The binder covered a mostly helical face of a STAS/SEC14 domain-containing protein from Polyangium, where a strip of nonpolar side chains ran alongside several arginines. The starting design, a 66-residue minibinder, laid two helices across this surface.

Target sequence: MQTRTTYGVSEMIIEPPDTVVIKPRGDFDGAIAAAMMEALVTWARDRPFVLLRMDLTYVGAISPAARHALTSNGHRLPPRALAIHGGSFTVRVLSQMMDRASWLRGSRNRWVWHAPDEATARAWLDEKRKVLAAGVRPAER

Starting binder sequence: KKKKKIKIKSDDESFKDELNLTLDELEDIIKKLKKMGDKYGDDEYKKTLKTAEDFYKELLKELKKK

In silico complex, binder last:
């Protein structure tokens, strides 16, 4: 059963058993980002792995505080695959920089891929589920 | 006593090496944006460059704070 939670105009959708879809929308501020990150961390606790799909189609500006919340909490999450899709040119460049900032801040047990669309993102996550279920974990660099 | 300081120093050296590599990668993104902005002259590339530079400055400030 899918669970959808709204944070302002942004959404977080749990797709059982192992997947969360994160949809920042509009001007994405630090309080909203922090609330969504805490919910993600709570949901992911004690799971052997998770799958994340970040849909940036409708996000506008991502504030410095939101960038910090999104990049500073990855060490609290289990091994995972993160597929990112959508977003303006500016947002896509920023997300690549955030990948590096996340690594600096301790988020290293993950695969990240900037997919061309939702369907491709889903297919990639399905393949990573097989790898993760077999006990293979992301390389730490 | 120096044992904890020695361990902290070793961790700092490894972190600094990884940090320098990561900063180089971030600077490469900015350099590519500058080339694209020069080539295309588009306000979107200029806006993106400003955002990227501001983010990079944020990261540097955070790292200097320790």
């Amino acid at each position: 059963m899918q669970t959808r939670t709204t944070y302002g105009v942004s959404e977080m959708i749990i797709e059982p058993p192992d997947t969360v879809v994160i949809k920042p929308r509009g001007d994405f501020d630090g309080a909203i980002a922090a609330a969504m990150m805490e919910a993600l961390v709570t949901w992911a606790r004690d799971r052997p792995f998770v799958l994340l799909r970040m849909d940036l189609t409708y996000v506008g500006a991502i504030s410095p505080a939101a960038r910090h919340a999104l990049t500073s909490n990855g060490h609290r999450l289990p091994p995972r695959a993160l597929a990112i899709h959508g977003g303006s040119f500016t947002v896509r460049v920023l997300s690549q920089m955030m990948d590096r900032a996340s690594w600096l801040r301790g988020s290293r047990n993950r695969w990240v891929w900037h997919a061309p669309d939702e369907a491709t993102a889903r297919a990639w996550l399905d393949e990573k589920r097989k790898v993760l279920a077999a006990g293979v974990r992301p390389a730490e660099r | 006593k120096k044992k904890k300081k020695i361990k902290i120093k070793s961790d700092d050296e490894s972190f600094k090496d990884e940090l320098n590599l990561t900063l180089d990668e971030l600077e490469d993104i900015i350099k590519k944006l500058k080339k694209m902005g020069d080539k295309y002259g588009d306000d979107e590339y200029k806006k993106t460059l400003k955002t990227a530079e501001d983010f990079y400055k944020e990261l540097l400030k955070e790292l200097k704070k320790k």

All structures were predicted, and each outcome came from comparing how the modelled interfaces scored, so nothing was measured.

## Trial 1: T22Y+E58M

On the binder's first helix, T22 rested against target R100, W103 and L104; on its second, E58 formed a salt bridge with target R67. The double mutant was far inferior to the start by the score. It could not be placed reliably, leaving either tyrosine's bulk or the missing charge a possible cause.

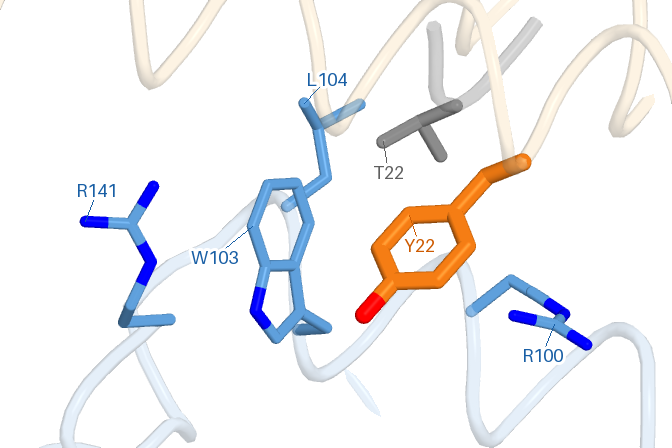
T22Y is shown near target R100, W103 and L104, with the old side chain gray, the new one orange and target residues blue. Only one of the repeated predictions is pictured each time, with dashes for its possible hydrogen bonds; a bond that most other predictions lack is treated as absent in the text.

## Trial 2: T51A+F55M+L59V

Along the second helix, T51 grazed target T90 and L94, F55 lay among target R67, L94, M97, M98 and A101, and L59 touched A101. Predicted affinity was far lower. No dependable binding mode emerged, perhaps because shrinking all three removed too much packing surface.

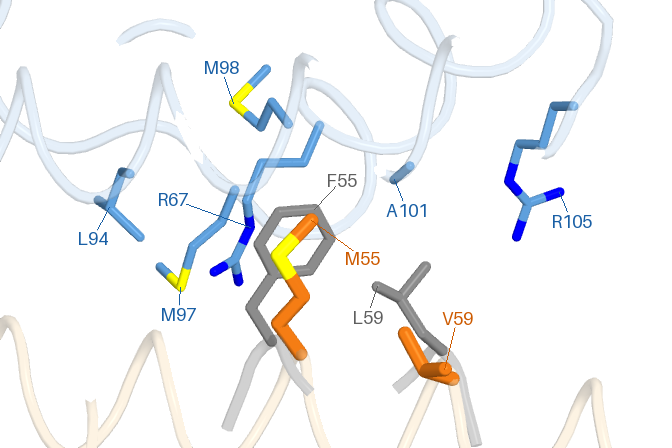
F55M+L59V is shown with target R67, L94, M97, M98 and A101.

## Trial 3: E44I+T48V

Binder E44 and T48 both touched target F89, and T48 also met V93 and hydrogen-bonded to T90. By the score, this pair was far inferior, and its placement was uncertain. Valine lacks threonine's hydroxyl, a plausible cost, although neither mutation was isolated.

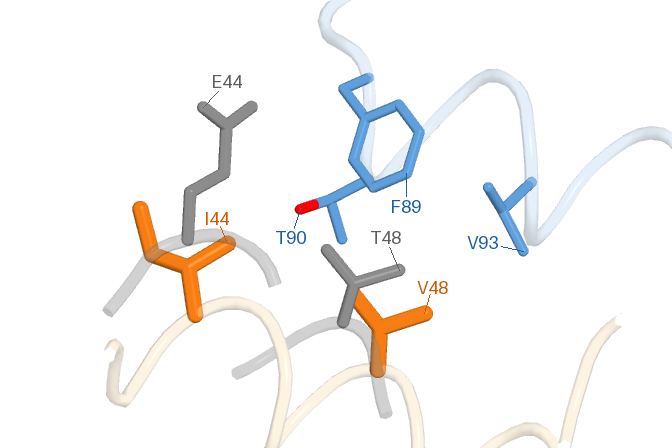
E44I+T48V appears beside target F89, T90 and V93.

## Trial 4: L26P+F55M

Binder L26 contacted target M97 and R100 from the first helix, while F55 covered the patch around M97 from the second. Predicted affinity was essentially unchanged, and the start remained the running best. P26 kept its partners, but M55 lost target R67 and A101, and the binder shifted, bringing its F15, K16 and L19 onto target F89. Given that rearrangement, the tie was weak evidence that helix-disrupting proline suited the original interface.

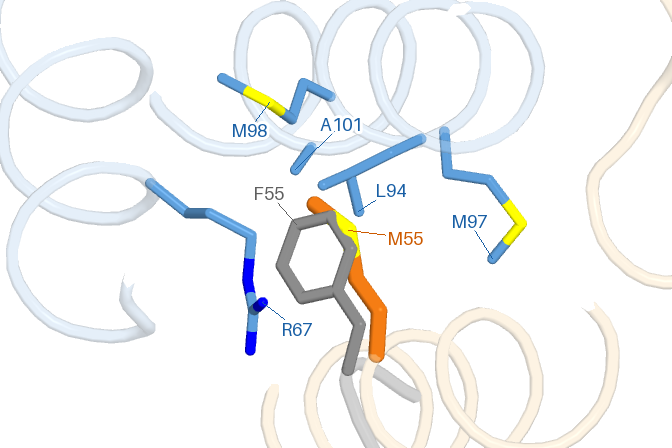
F55M is drawn among target R67, L94, M97, M98 and A101.

## Trial 5: L33M+E58T

Binder L33 leaned on target F89 and V93, and E58 paired with target R67. The variant proved far inferior by the score. No trustworthy complex was predicted; as in trial 1, losing the acid at 58 may have contributed.

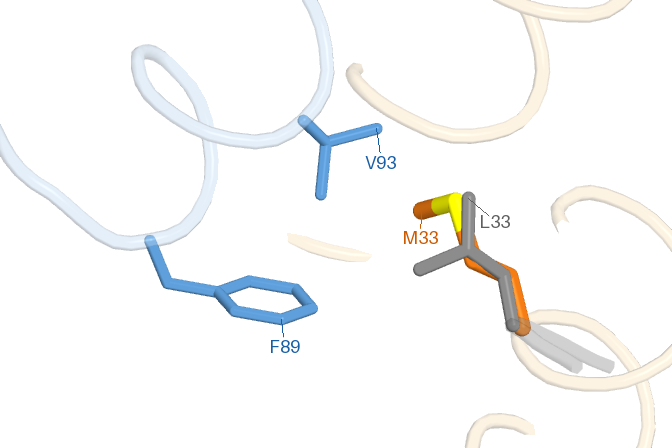
L33M is shown beside target F89 and V93.

## Trial 6: L19Q

On the first helix, L19 sat against target L104. With glutamine there, predicted affinity was far higher, making this the running best. Q19 contacted target W103 instead, and binder I29 picked up target Q96. A small resettling of the helix may have helped, but these contacts hardly explained so large a gain.

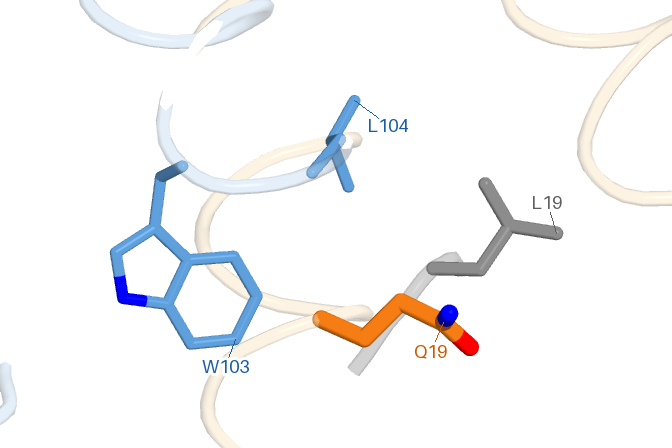
L19Q appears with target W103 and L104.

## Trial 7: E18K

Binder E18 touched target W103 and made a salt bridge with R141. Reversing the charge left the score about level, so the mutation was dropped. K18 still lay against both residues, suggesting that the salt bridge added little.

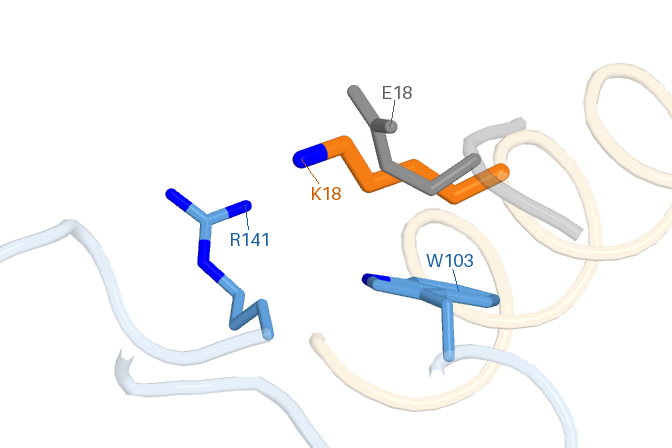
E18K is drawn beside target W103 and R141.

## Trial 8: Q19L+T22V+T51V

Binder Q19 touched target W103, T22 met target R100, W103 and L104, and T51 now contacted target L94. The combination was superior by the score and became the running best. The restored L19 returned to L104, V22 kept its neighbors, and V51 added target T90. Elsewhere, binder F15 moved from W103 to L104, E18 traded target R141 for R108, I30 gained target M97, and L26 lost R100.

Replacing hydroxyls with methyls probably suited these largely nonpolar surroundings, though the two valines could not be judged separately. Glutamine at 19 was evidently dispensable in their presence.

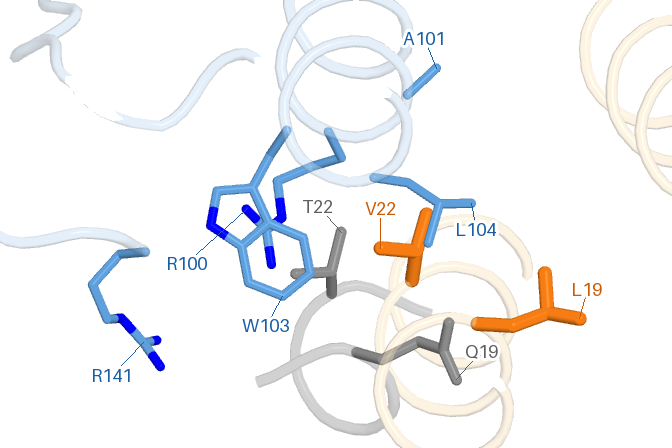
Q19L+T22V is shown near target R100, W103 and L104.

## Trial 9: E25L+L26R

Binder E25 formed a salt bridge with target R100, and L26 touched target M97. Predicted affinity came out far lower. L25 contacted M97 and R100 without the charge pairing, R26 found no stable partner, and binder F15 and L19 lost target L104. Removing an acid while adding a base near R100 was probably unfavorable.

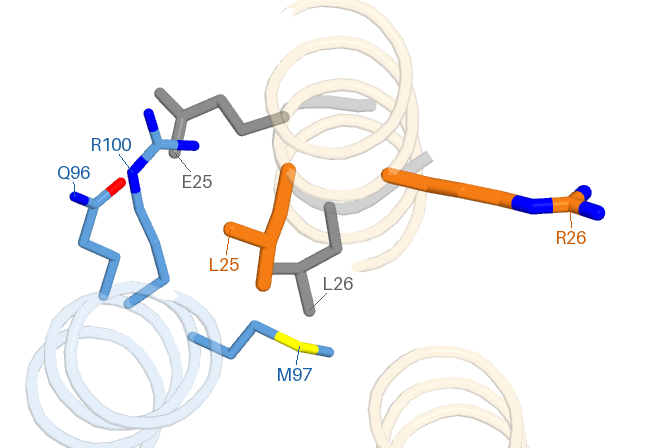
E25L+L26R appears with target Q96, M97 and R100.

## Trial 10: E18K

Binder E18, still against target W103, now paired with target R108. Lysine made no appreciable difference to predicted affinity and was not kept. K18 retained W103 despite the like charge of R108 nearby, while binder I30 lost target M97. Charge at 18 again seemed unimportant.

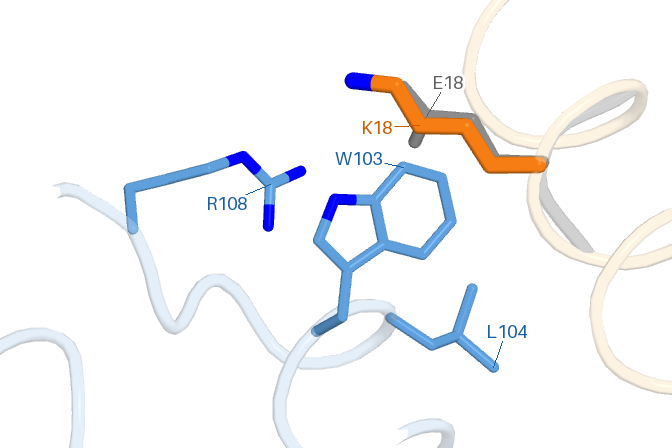
E18K is shown with target W103, L104 and R108.

## Trial 11: F55V

The ring of binder F55 spanned target R67, L94, M97, M98 and A101. This mutation alone made the design far inferior by the score. V55 reached only R67 and M97, so valine was probably too short to cover the patch.

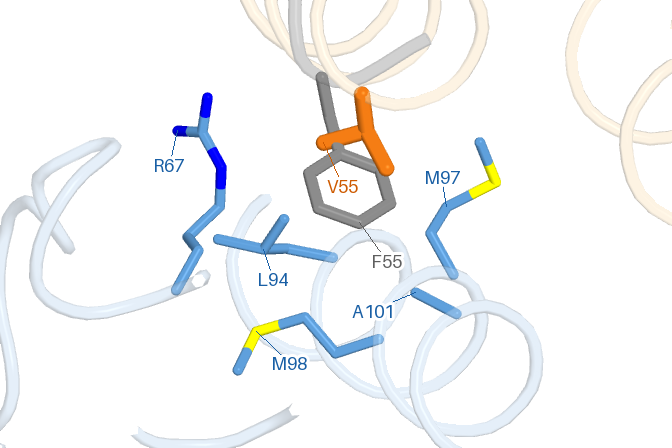
F55V is drawn among target R67, L94, M97, M98 and A101.

## Trial 12: E44I+E62D

Binder E44 touched target F89 and hydrogen-bonded to T90; farther along the helix, E62 hydrogen-bonded to target H68 and paired with R105. Predicted affinity was higher, and both mutations entered the running best. Those hydrogen bonds disappeared, but I44 kept F89 and D62 kept the salt bridge. Isoleucine may have suited the aromatic ring better, though the shorter acid could also have contributed. The result pointed suspicion in trial 3 toward T48V.

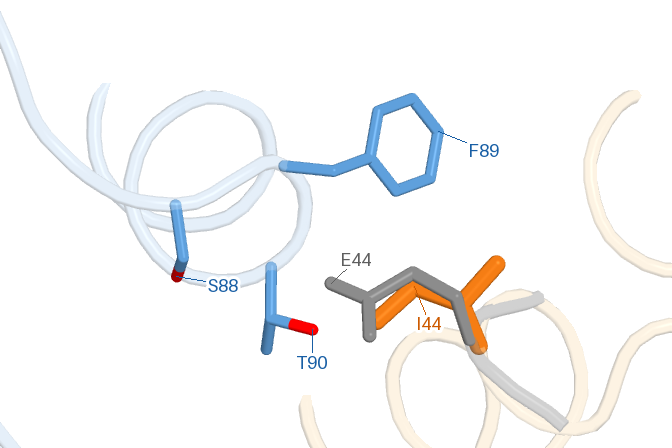
E44I appears beside target S88, F89 and T90.

## Trial 13: T48I

Binder T48 nestled against target F89, T90 and V93, hydrogen-bonding to T90. The isoleucine variant was far inferior by the score, with no reliable docked arrangement. Together with trial 3, this suggested that the hydroxyl mattered, although extra bulk may also have hurt here.

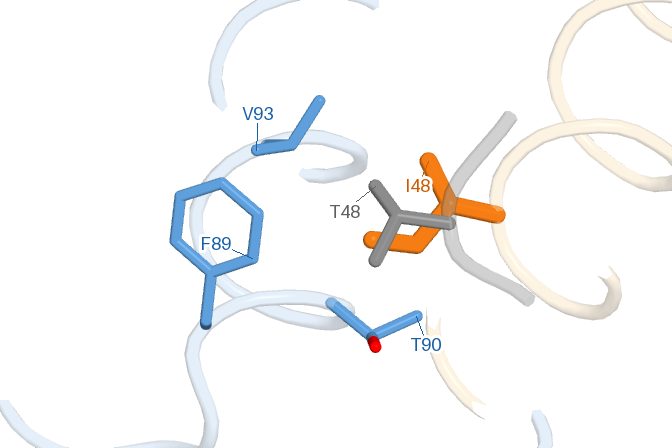
T48I is shown with target F89, T90 and V93.

## Trial 14: V22Y+L33W+L63W

Binder V22 lay against target R100, W103 and L104, L33 against target F89, and L63 against L104. The three aromatics gave far lower predicted affinity. Y22 hydrogen-bonded to the backbone of target M97 but left W103 and L104, W33 added target V93, and W63 made no lasting contact. Binder L19 also lost L104, so the larger rings probably disturbed packing at that end.

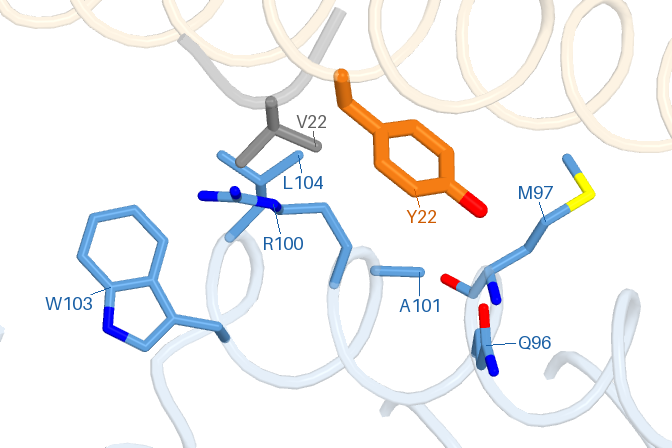
V22Y is drawn near target M97, R100, W103 and L104.

## Trial 15: E58D

Binder E58 touched target P64 and formed a salt bridge with R67. Aspartate was comparable by the score, and the running best stayed in place. D58 only brushed those residues, so a close salt bridge seemed unnecessary, though a nearby negative charge may still have helped.

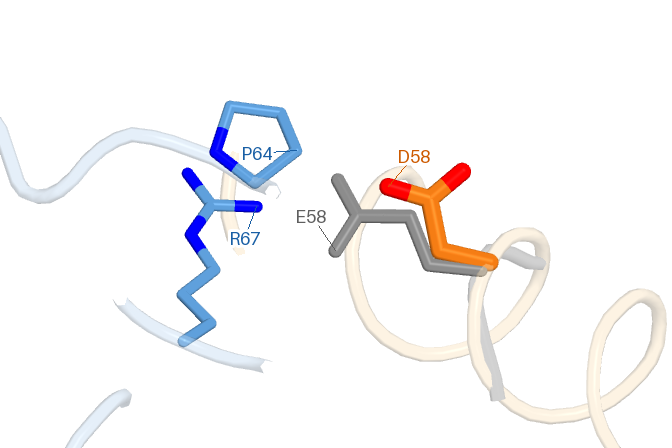
E58D appears beside target P64 and R67.

## Trial 16: E25W+A52S

Binder E25 paired with target R100, and A52 sat against target M97. Predicted affinity was lower. W25 spread across target Q96, M97 and R100, while S52 kept M97. The extra contact apparently failed to offset the lost salt bridge, a hydroxyl beside methionine, or both.

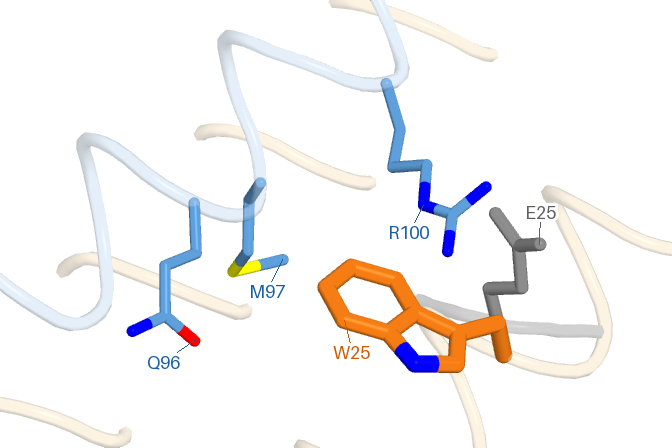
E25W is shown with target Q96, M97 and R100.

## The final design and what the predictions favored

The overall best came from trial 12 and carried T22V+E44I+T51V+E62D. It was far superior to the start by the score, and its interface was predicted with confidence.

Final binder sequence: KKKKKIKIKSDDESFKDELNLVLDELEDIIKKLKKMGDKYGDDIYKKTLKVAEDFYKELLKDLKKK

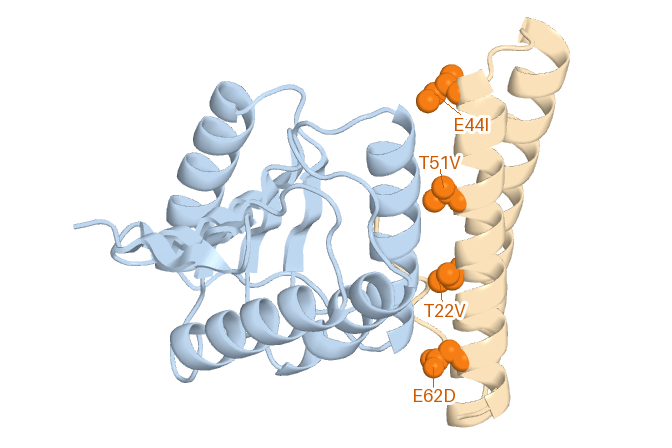
The final complex is shown with the target pale blue, the binder pale orange and the side chains of T22V+E44I+T51V+E62D as orange spheres.

The predictions favored a nonpolar binder face anchored by F55, on the target's L94, M97 and M98 patch, and by T48, hydrogen-bonded to target T90. Single mutations supported both choices. Around them, the best design used aliphatic side chains: L19 and V22 near target L104, L26, I29 and A52 on target M97, L33 and I44 on target F89, and V51 on target L94.

Acids at binder positions 25, 58 and 62 complemented target R100, R67 and R105, although their charges were never removed in isolation. Position 18 accepted either charge.

The clearest things to avoid for predicted affinity were shrinking F55 to valine and replacing T48 with a nonpolar branched residue. Tyrosine at 22, arginine at 26 and uncharged residues at 25 or 58 also accompanied losses, but only in combination with other mutations.